User: The target is a spore coat protein U domain-containing protein from Cyanophyceae. How does this 73-residue minibinder sit on it?

Target: MIRRILFILTIIITANVGTSKSVVASEKSKECSFTQTNPGVLVSQGNPSTKLVSFSEVGGTPTQMNVTCYKPVFLSVSAPIQVSGHSFTPVSSFAIVRTPQGNSTKTGDAPVALPEGTTPIQINFSVDRGRRLRSGNYRYIVKFTVVTQ

Starting binder: QGFPIRDKSGKLLFYANGGNYDYSKEELEEAKRYVEENPELFSPDDRREALRVAELMIEAKDNDFILIFFKSR

Modelled complex:
Amino acid sequence: MIRRILFILTIIITANVGTSKSVVASEKSKECSFTQTNPGVLVSQGNPSTKLVSFSEVGGTPTQMNVTCYKPVFLSVSAPIQVSGHSFTPVSSFAIVRTPQGNSTKTGDAPVALPEGTTPIQINFSVDRGRRLRSGNYRYIVKFTVVTQ
Amino acid sequence: QGFPIRDKSGKLLFYANGGNYDYSKEELEEAKRYVEENPELFSPDDRREALRVAELMIEAKDNDFILIFFKSR
Repeated sequence: MIRRILFILTIIITANVGTSKSVVASEKSKECSFTQTNPGVLVSQGNPSTKLVSFSEVGGTPTQMNVTCYKPVFLSVSAPIQVSGHSFTPVSSFAIVRTPQGNSTKTGDAPVALPEGTTPIQINFSVDRGRRLRSGNYRYIVKFTVVTQ
Repeated sequence: QGFPIRDKSGKLLFYANGGNYDYSKEELEEAKRYVEENPELFSPDDRREALRVAELMIEAKDNDFILIFFKSR
């Protein structure tokens, strides 16, 4: 199988701020395909800074994604999982998914319904340390789960 | 950009963030073994991240869920 190379080699440790390109994160569950149209970017929030957030009103960037489903599904979202940066136990940790119709789901909540066809979704993120964040680059993963209605 | 993990010959084993997830479970296990068996080639932080992400990608294949990445500016 020919391996794809979508991205030129980058320095393993280097932060990607300012050089970030939308890398198409395309993956298929049995019922839906997911195409990221804009990557999520976190900024620190507060004085002192205690939170990492994607909200655009404070300078972050929400993830934008197209979800194409073959049949109606329910979508749910996990708590954020830290994979890089100074490790801490958050006092609050969640992701929020919103549809154009205003329906939403959040970490720990009931899933949001998605229809057959393509639905653009916006994903926001918040993690609160509850005290000053250490400097450095932080990276997180959020899991999406899809089940048929 | 991403977090590429390469062997000594420069062969790309996997991207540990933000890219296409077209790797087989076997390819991810190979990349994980390489990182585990070659600790001197990676900083402690890079090694921890690469192993953690590879484990999550394997779990995603086993459980049919999707991974969404967020990174700080």

Reply: All structures and binding outcomes here are computed, not measured. The binder's third strand pairs backbone to backbone with target Tyr140, Val142 and Phe144. Its second helix covers target Ile81, Val83 and Ile141, flanked by salt bridges to target Arg139 and Lys143.

User: Binder loop residue Tyr23 grazes target Arg4; on the pairing strand, Ile66 touches target Glu27 and Phe34, and Phe70 fills a largely hydrophobic pocket. How would Y23H, I66V and F70W fare?

Reply: Likely on par with the start, which remains the running best. The pose shifts, His23 makes no lasting contact, and Val66 loses target Glu27. Trp70 still meets target Leu42, Ile123 and Phe125, suggesting room for a larger ring.

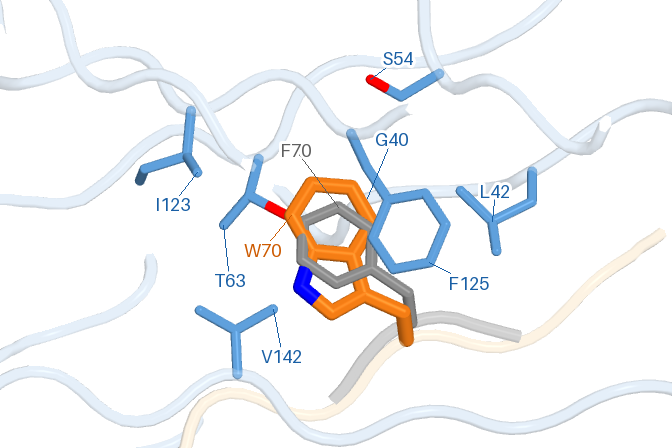
F70W, old side chain gray and new orange, with target residues including Leu42, Ile123 and Phe125 in blue. Only one of the repeated predictions is pictured each time, with dashes for its possible hydrogen bonds; the description keeps to bonds found in a majority of the models.

User: The binder's first-strand Phe3 has no stable contact, while loop residue Asp64 touches target Ser29, near Glu31. Would F3W and D64S strengthen the grip?

Reply: Yes, predicted binding strengthens, and both carry forward. Trp3 rests against target Val83 and Arg139, and Ser64 only brushes Ser29. Added packing, relief of charge repulsion, or both could be responsible.

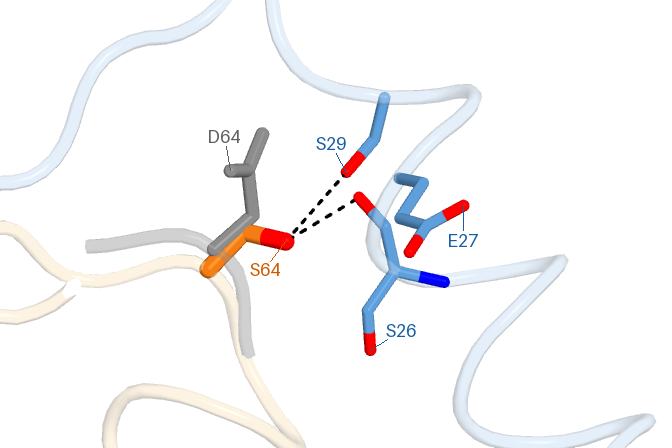
D64S near target Ser26, Glu27 and Ser29, with the old binder overlaid on the new pose.

User: The binder's second-strand Leu13 lacks steady contacts, helical Leu56 touches target Ile81 and Ile141, and terminal Arg73 hydrogen-bonds to target Leu42 and Gly59. Does binding drop with L13V, L56F and R73L?

Reply: Yes, it is predicted to drop sharply. Phe56 additionally reaches target Val83 and Lys143, but the pose shifts and Leu73 loses the Gly59 bond. The ring may crowd the helix out of position.

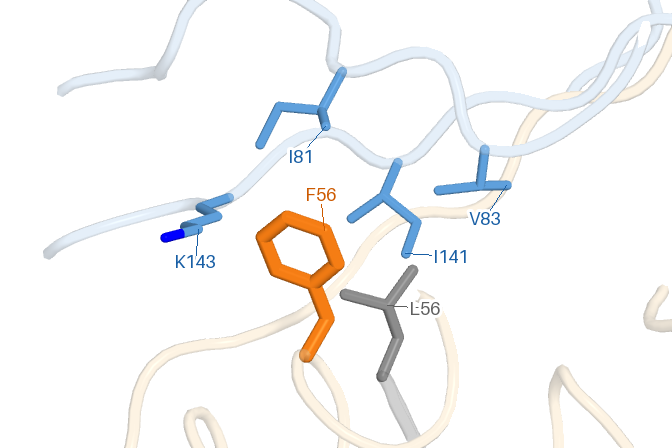
L56F among target Ile81, Val83, Ile141 and Lys143.

User: In the binder's loops, Phe65 lies against target Lys143 and Ser72 bonds to target Tyr138. True or false: L13Q, F65L and S72A together would outperform the running best.

Reply: False, the design is expected to fall far short. Leu65 only skims target Lys143, and Ala72 keeps the backbone pairing but lacks the hydroxyl's bond. Either loss could matter, as could changing binder Leu13.

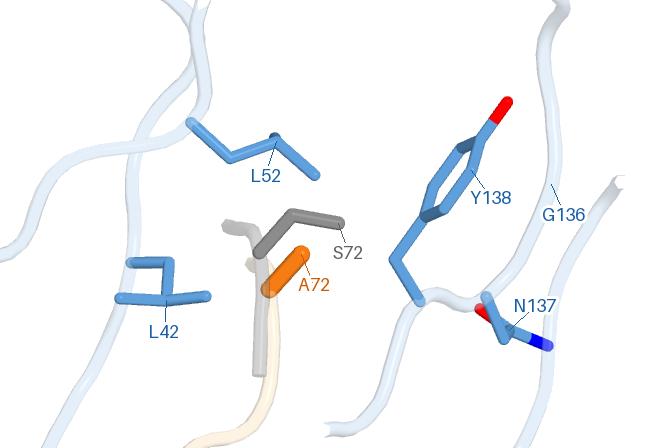
S72A beside target Leu42, Asn137 and Tyr138.

User: The binder's helical Val53 touches target Val83 and Ile141, and strand residue Ile68 touches target Met65 and Phe144. Gain, loss or no change from V53T and I68V?

Reply: A predicted loss. Thr53 and two other binder residues let go of target Val83, although Val68 keeps its partners and adds Thr63. A hydroxyl may suit the hydrophobic patch poorly.

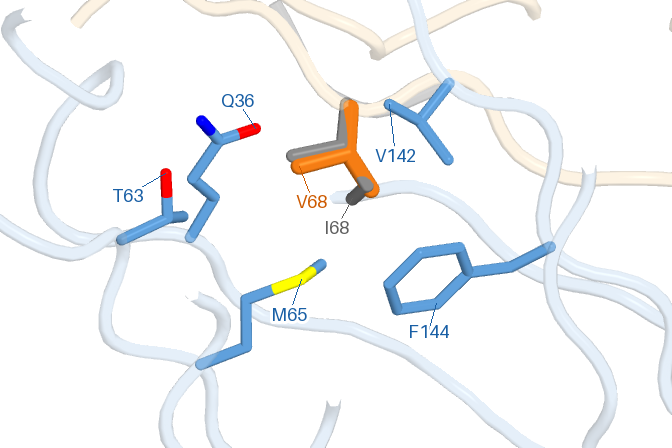
I68V with target Thr63, Met65 and Phe144.

User: Binder Leu13 and the helical Glu30 and Asp62 have no regular target partners. Do L13D, E30D and D62M make a weaker or stronger binder?

Reply: Much weaker, the predictions suggest. Only Asp30 even grazes the target, yet the pose shifts and binder Trp3 loses its packing. Direct contacts don't explain this; a charge replacing Leu13 might disturb the binder's fold.

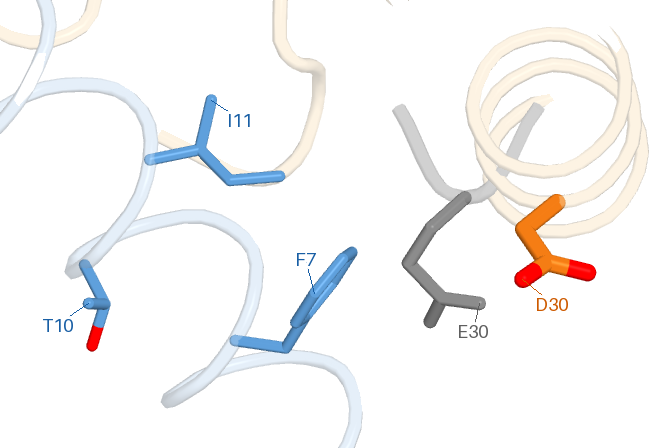
E30D with target Phe7, Thr10 and Ile11.

User: Binder strand residue Leu67, like Val53, leans on target Ile141. How would V53I and L67Q fare?

Reply: Likely far worse than the running best. Ile53 keeps only target Val83, and Gln67 meets target Thr63 in a shifted pose. Both leave Ile141, which probably needs hydrophobic cover.

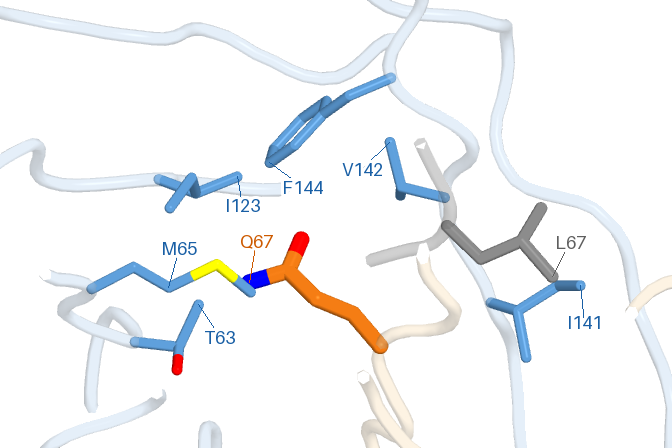
L67Q near target Thr63 and Ile141, with the old binder overlaid on the new pose.

User: Binder loop residue Lys11 has no steady partner, while Ile68 sits against target Met65 and Phe144. Would K11Y and I68R tighten the grip?

Reply: No, the predicted grip weakens greatly, and no reliable pose emerges. Forcing arginine's charge among hydrophobic side chains is a plausible cause.

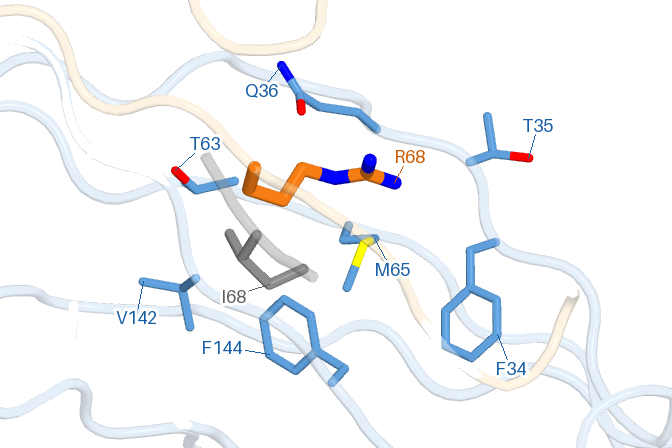
I68R with target Met65, Val142 and Phe144.

User: The binder's helical Glu49 forms a salt bridge with target Arg139, and Phe70 occupies its pocket. Does binding drop with E49K and F70W?

Reply: Yes, computed binding drops steeply, with no trustworthy pose. F70W is tolerated in an earlier design, so suspicion falls on placing lysine near the positive Arg139.

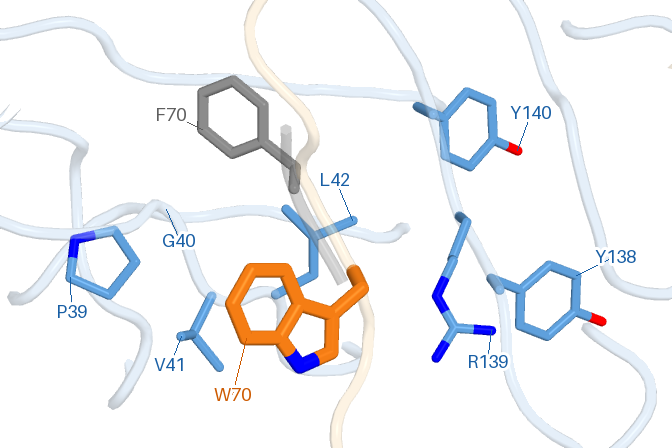
F70W with target Gly40, Leu42 and Tyr140.

User: On the helix carrying Val53, binder Glu59 pairs with target Lys143. True or false: V53I with E59L would beat the running best.

Reply: False, it is predicted to do far worse. Leu59 loses the salt bridge, and Ile53 again leaves target Ile141 as the pose shifts. Lost charge pairing and added bulk may both contribute.

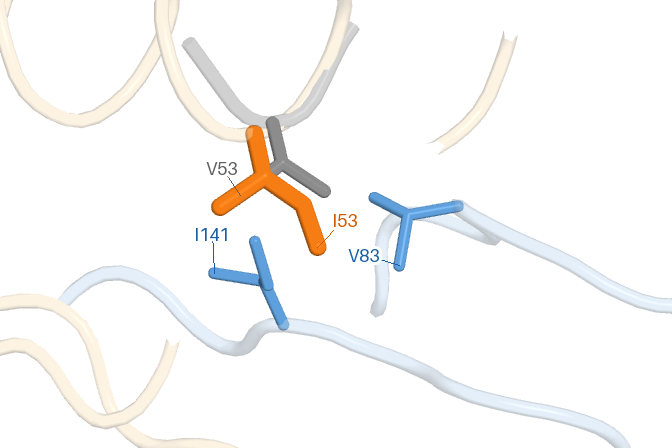
V53I beside target Val83 and Ile141.

User: At the binder's end, Lys71 and Arg73 both make backbone bonds to target Leu42. Gain, loss or no change from K71A and R73M?

Reply: A large predicted loss. The binder adopts a different pose, with Ala71 bonding to target Tyr138 and Met73 to target Gly136. The original side chains may help keep the strand aligned.

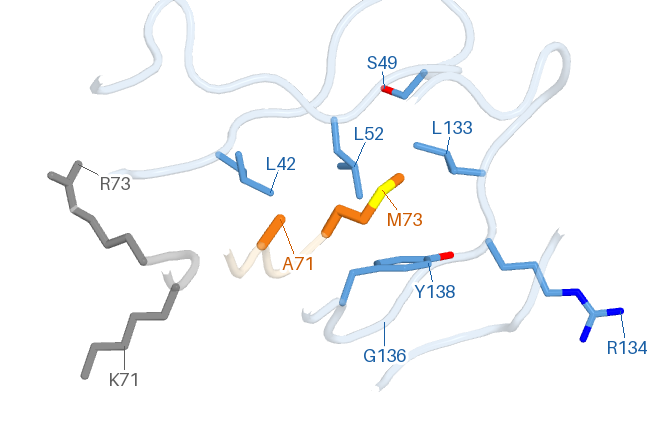
K71A and R73M near target Leu42, Gly136 and Tyr138, with the old binder overlaid on the new pose.

User: Binder Glu30 lacks stable contacts, whereas Glu49 touches target Val83 and Ser84 besides bridging to Arg139. Do E30D and E49D give a weaker or stronger partner?

Reply: Far weaker, as modelled. Asp49 retains only target Ser84, and the pose shifts. Aspartate keeps the charge but seems too short for the bridge.

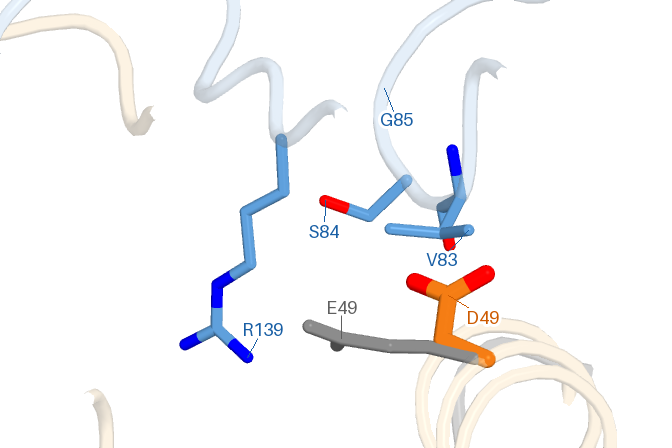
E49D with target Val83, Ser84 and Arg139.

User: Binder Asp62 has no steady partner, strand residue Phe69 touches target Ile141, and Ser72 holds target Tyr138. How would D62E, F69P and S72T fare?

Reply: Likely better, making this the running best. Thr72 keeps target Tyr138, packs against Leu42 and hydrogen-bonds to Asn137. Pro69 makes only glancing contacts, Glu62 none that last, and binder Arg73 loses its Leu42 bond. Threonine's extra methyl may help, though its effect isn't isolated.

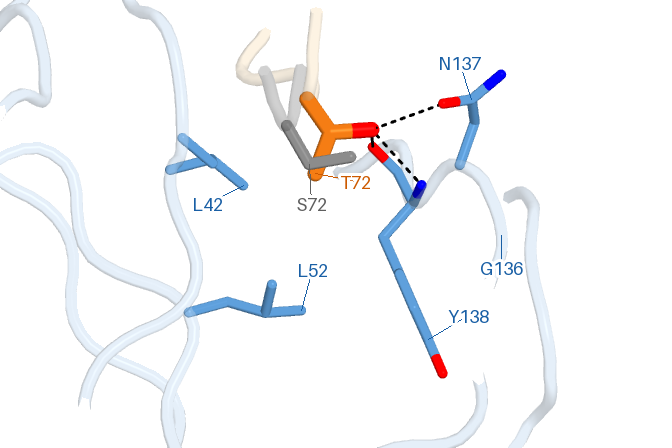
S72T among target Leu42, Asn137 and Tyr138.

User: Binder loop residue Asn17 brushes target Ser22 and Val23, and Phe65 rests on target Lys143. Would N17P and F65E strengthen binding?

Reply: Yes, binding is predicted to strengthen, and both join the running best. In a shifted pose, Pro17 reaches target Ile141, while Glu65 keeps the Lys143 packing and adds a salt bridge. Either could explain the gain.

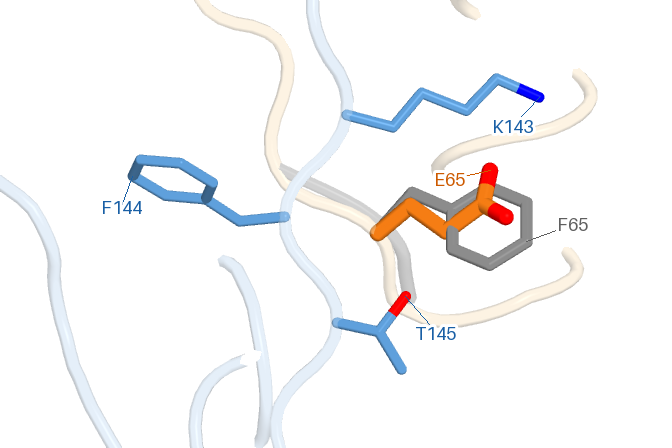
F65E beside target Lys143, Phe144 and Thr145.

User: Binder Trp3 covers target Val83 and Arg139, Leu56 covers Ile81 and Ile141, and Glu65 pairs with Lys143. Does binding drop with W3H, L56F and E65Q?

Reply: Yes, modelled binding drops heavily. His3 hydrogen-bonds to target Arg139 but leaves Val83, Phe56 leaves Ile141, and neutral Gln65 forfeits the salt bridge. These losses may add up.

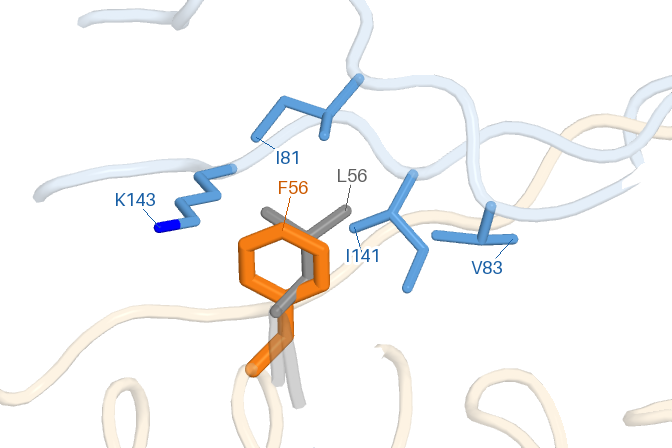
L56F with target Ile81, Val83, Ile141 and Lys143.

User: Binder Pro69 now touches target Gln36, and Glu65 holds its salt bridge. True or false: E65Y with P69R would outperform the running best.

Reply: False, it is expected to underperform. Tyr65 lies against target Lys143 without pairing charges, and Arg69 only skims the surface. This fits a preference for an acid at binder position 65.

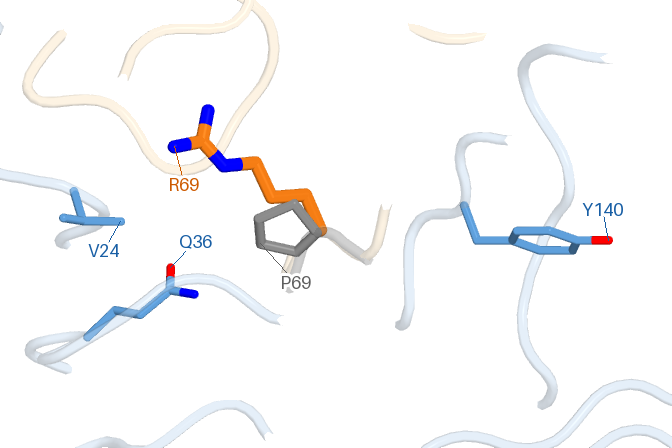
P69R near target Val24, Gln36 and Tyr140.

User: Binder loop residue Asn20 grazes target Val23 through Ala25, and Leu67 touches target Ile141 and Lys143. Gain, loss or no change from N20V and L67W?

Reply: A large computed loss. Val20 makes no lasting contact. Trp67 keeps both partners, but binder Val53 and Leu56 come off target Ile141, as though the big ring wedges the helix away.

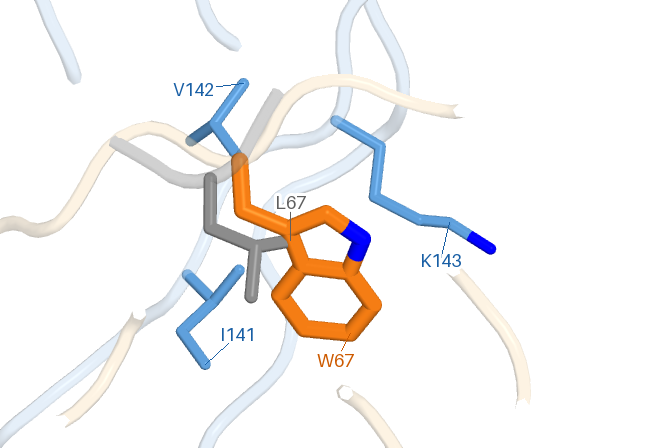
L67W against target Ile141, Val142 and Lys143.

User: Binder Glu49 still bridges to target Arg139, while Arg73 now just brushes target Val41, Leu42 and Asn137. Is a design with E49A and R73D weaker or stronger?

Reply: Weaker, by prediction. Asp73 makes the same faint contacts, so the salt bridge missing from Ala49 seems the likelier cause.

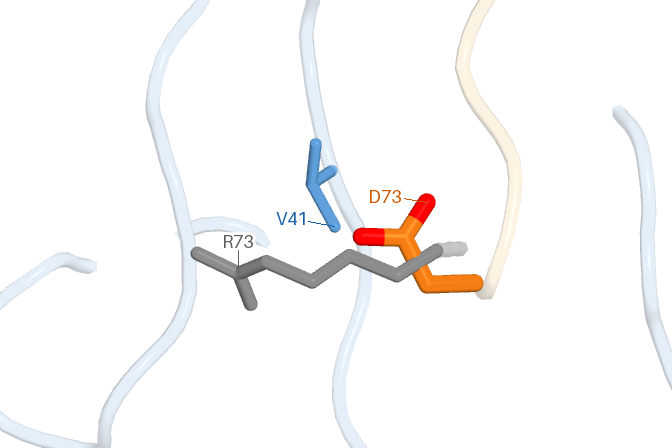
R73D near target Val41, with the old binder overlaid on the new pose.

User: Which design is best overall, and what does this target want?

Reply: The best carries F3W, N17P, D62E, D64S, F65E, F69P and S72T. It is predicted to bind far better than the start, with a confidently modelled interface.

Final binder: QGWPIRDKSGKLLFYAPGGNYDYSKEELEEAKRYVEENPELFSPDDRREALRVAELMIEAKENSEILIPFKTR

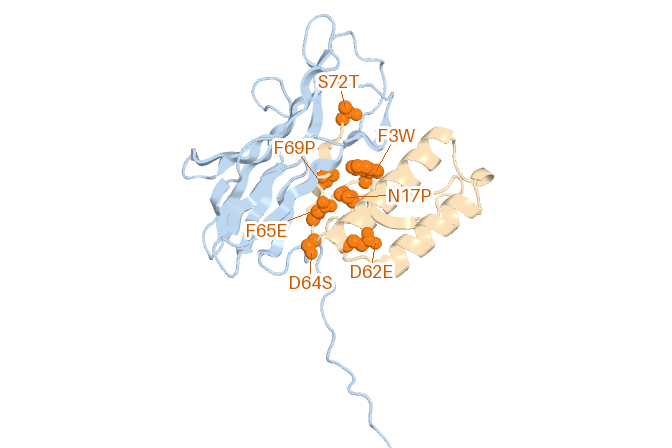
The final complex, target pale blue and binder pale orange, with side chains that differ from the start as orange spheres.

The predictions favor a paired binder strand with hydrophobic side chains: Ile66 and Ile68 against target Phe144, Phe70 in the pocket, and Leu67 on target Ile141. Binder Trp3, Pro17, Val53 and Leu56 complete the cover over target Ile81, Val83 and Ile141, while Thr72 secures the strand's end at target Tyr138. They also favor glutamates at binder position 49, facing target Arg139, and at 59 and 65, facing target Lys143.

Because substitutions come in groups, individual preferences remain inferences. In the binder, the predictions argue against extra bulk at 53, 56 or 67, polar residues at 53, 67 or 68, shortening or removing the bridging glutamates, and replacing Leu13 or the Lys71 and Arg73 pair.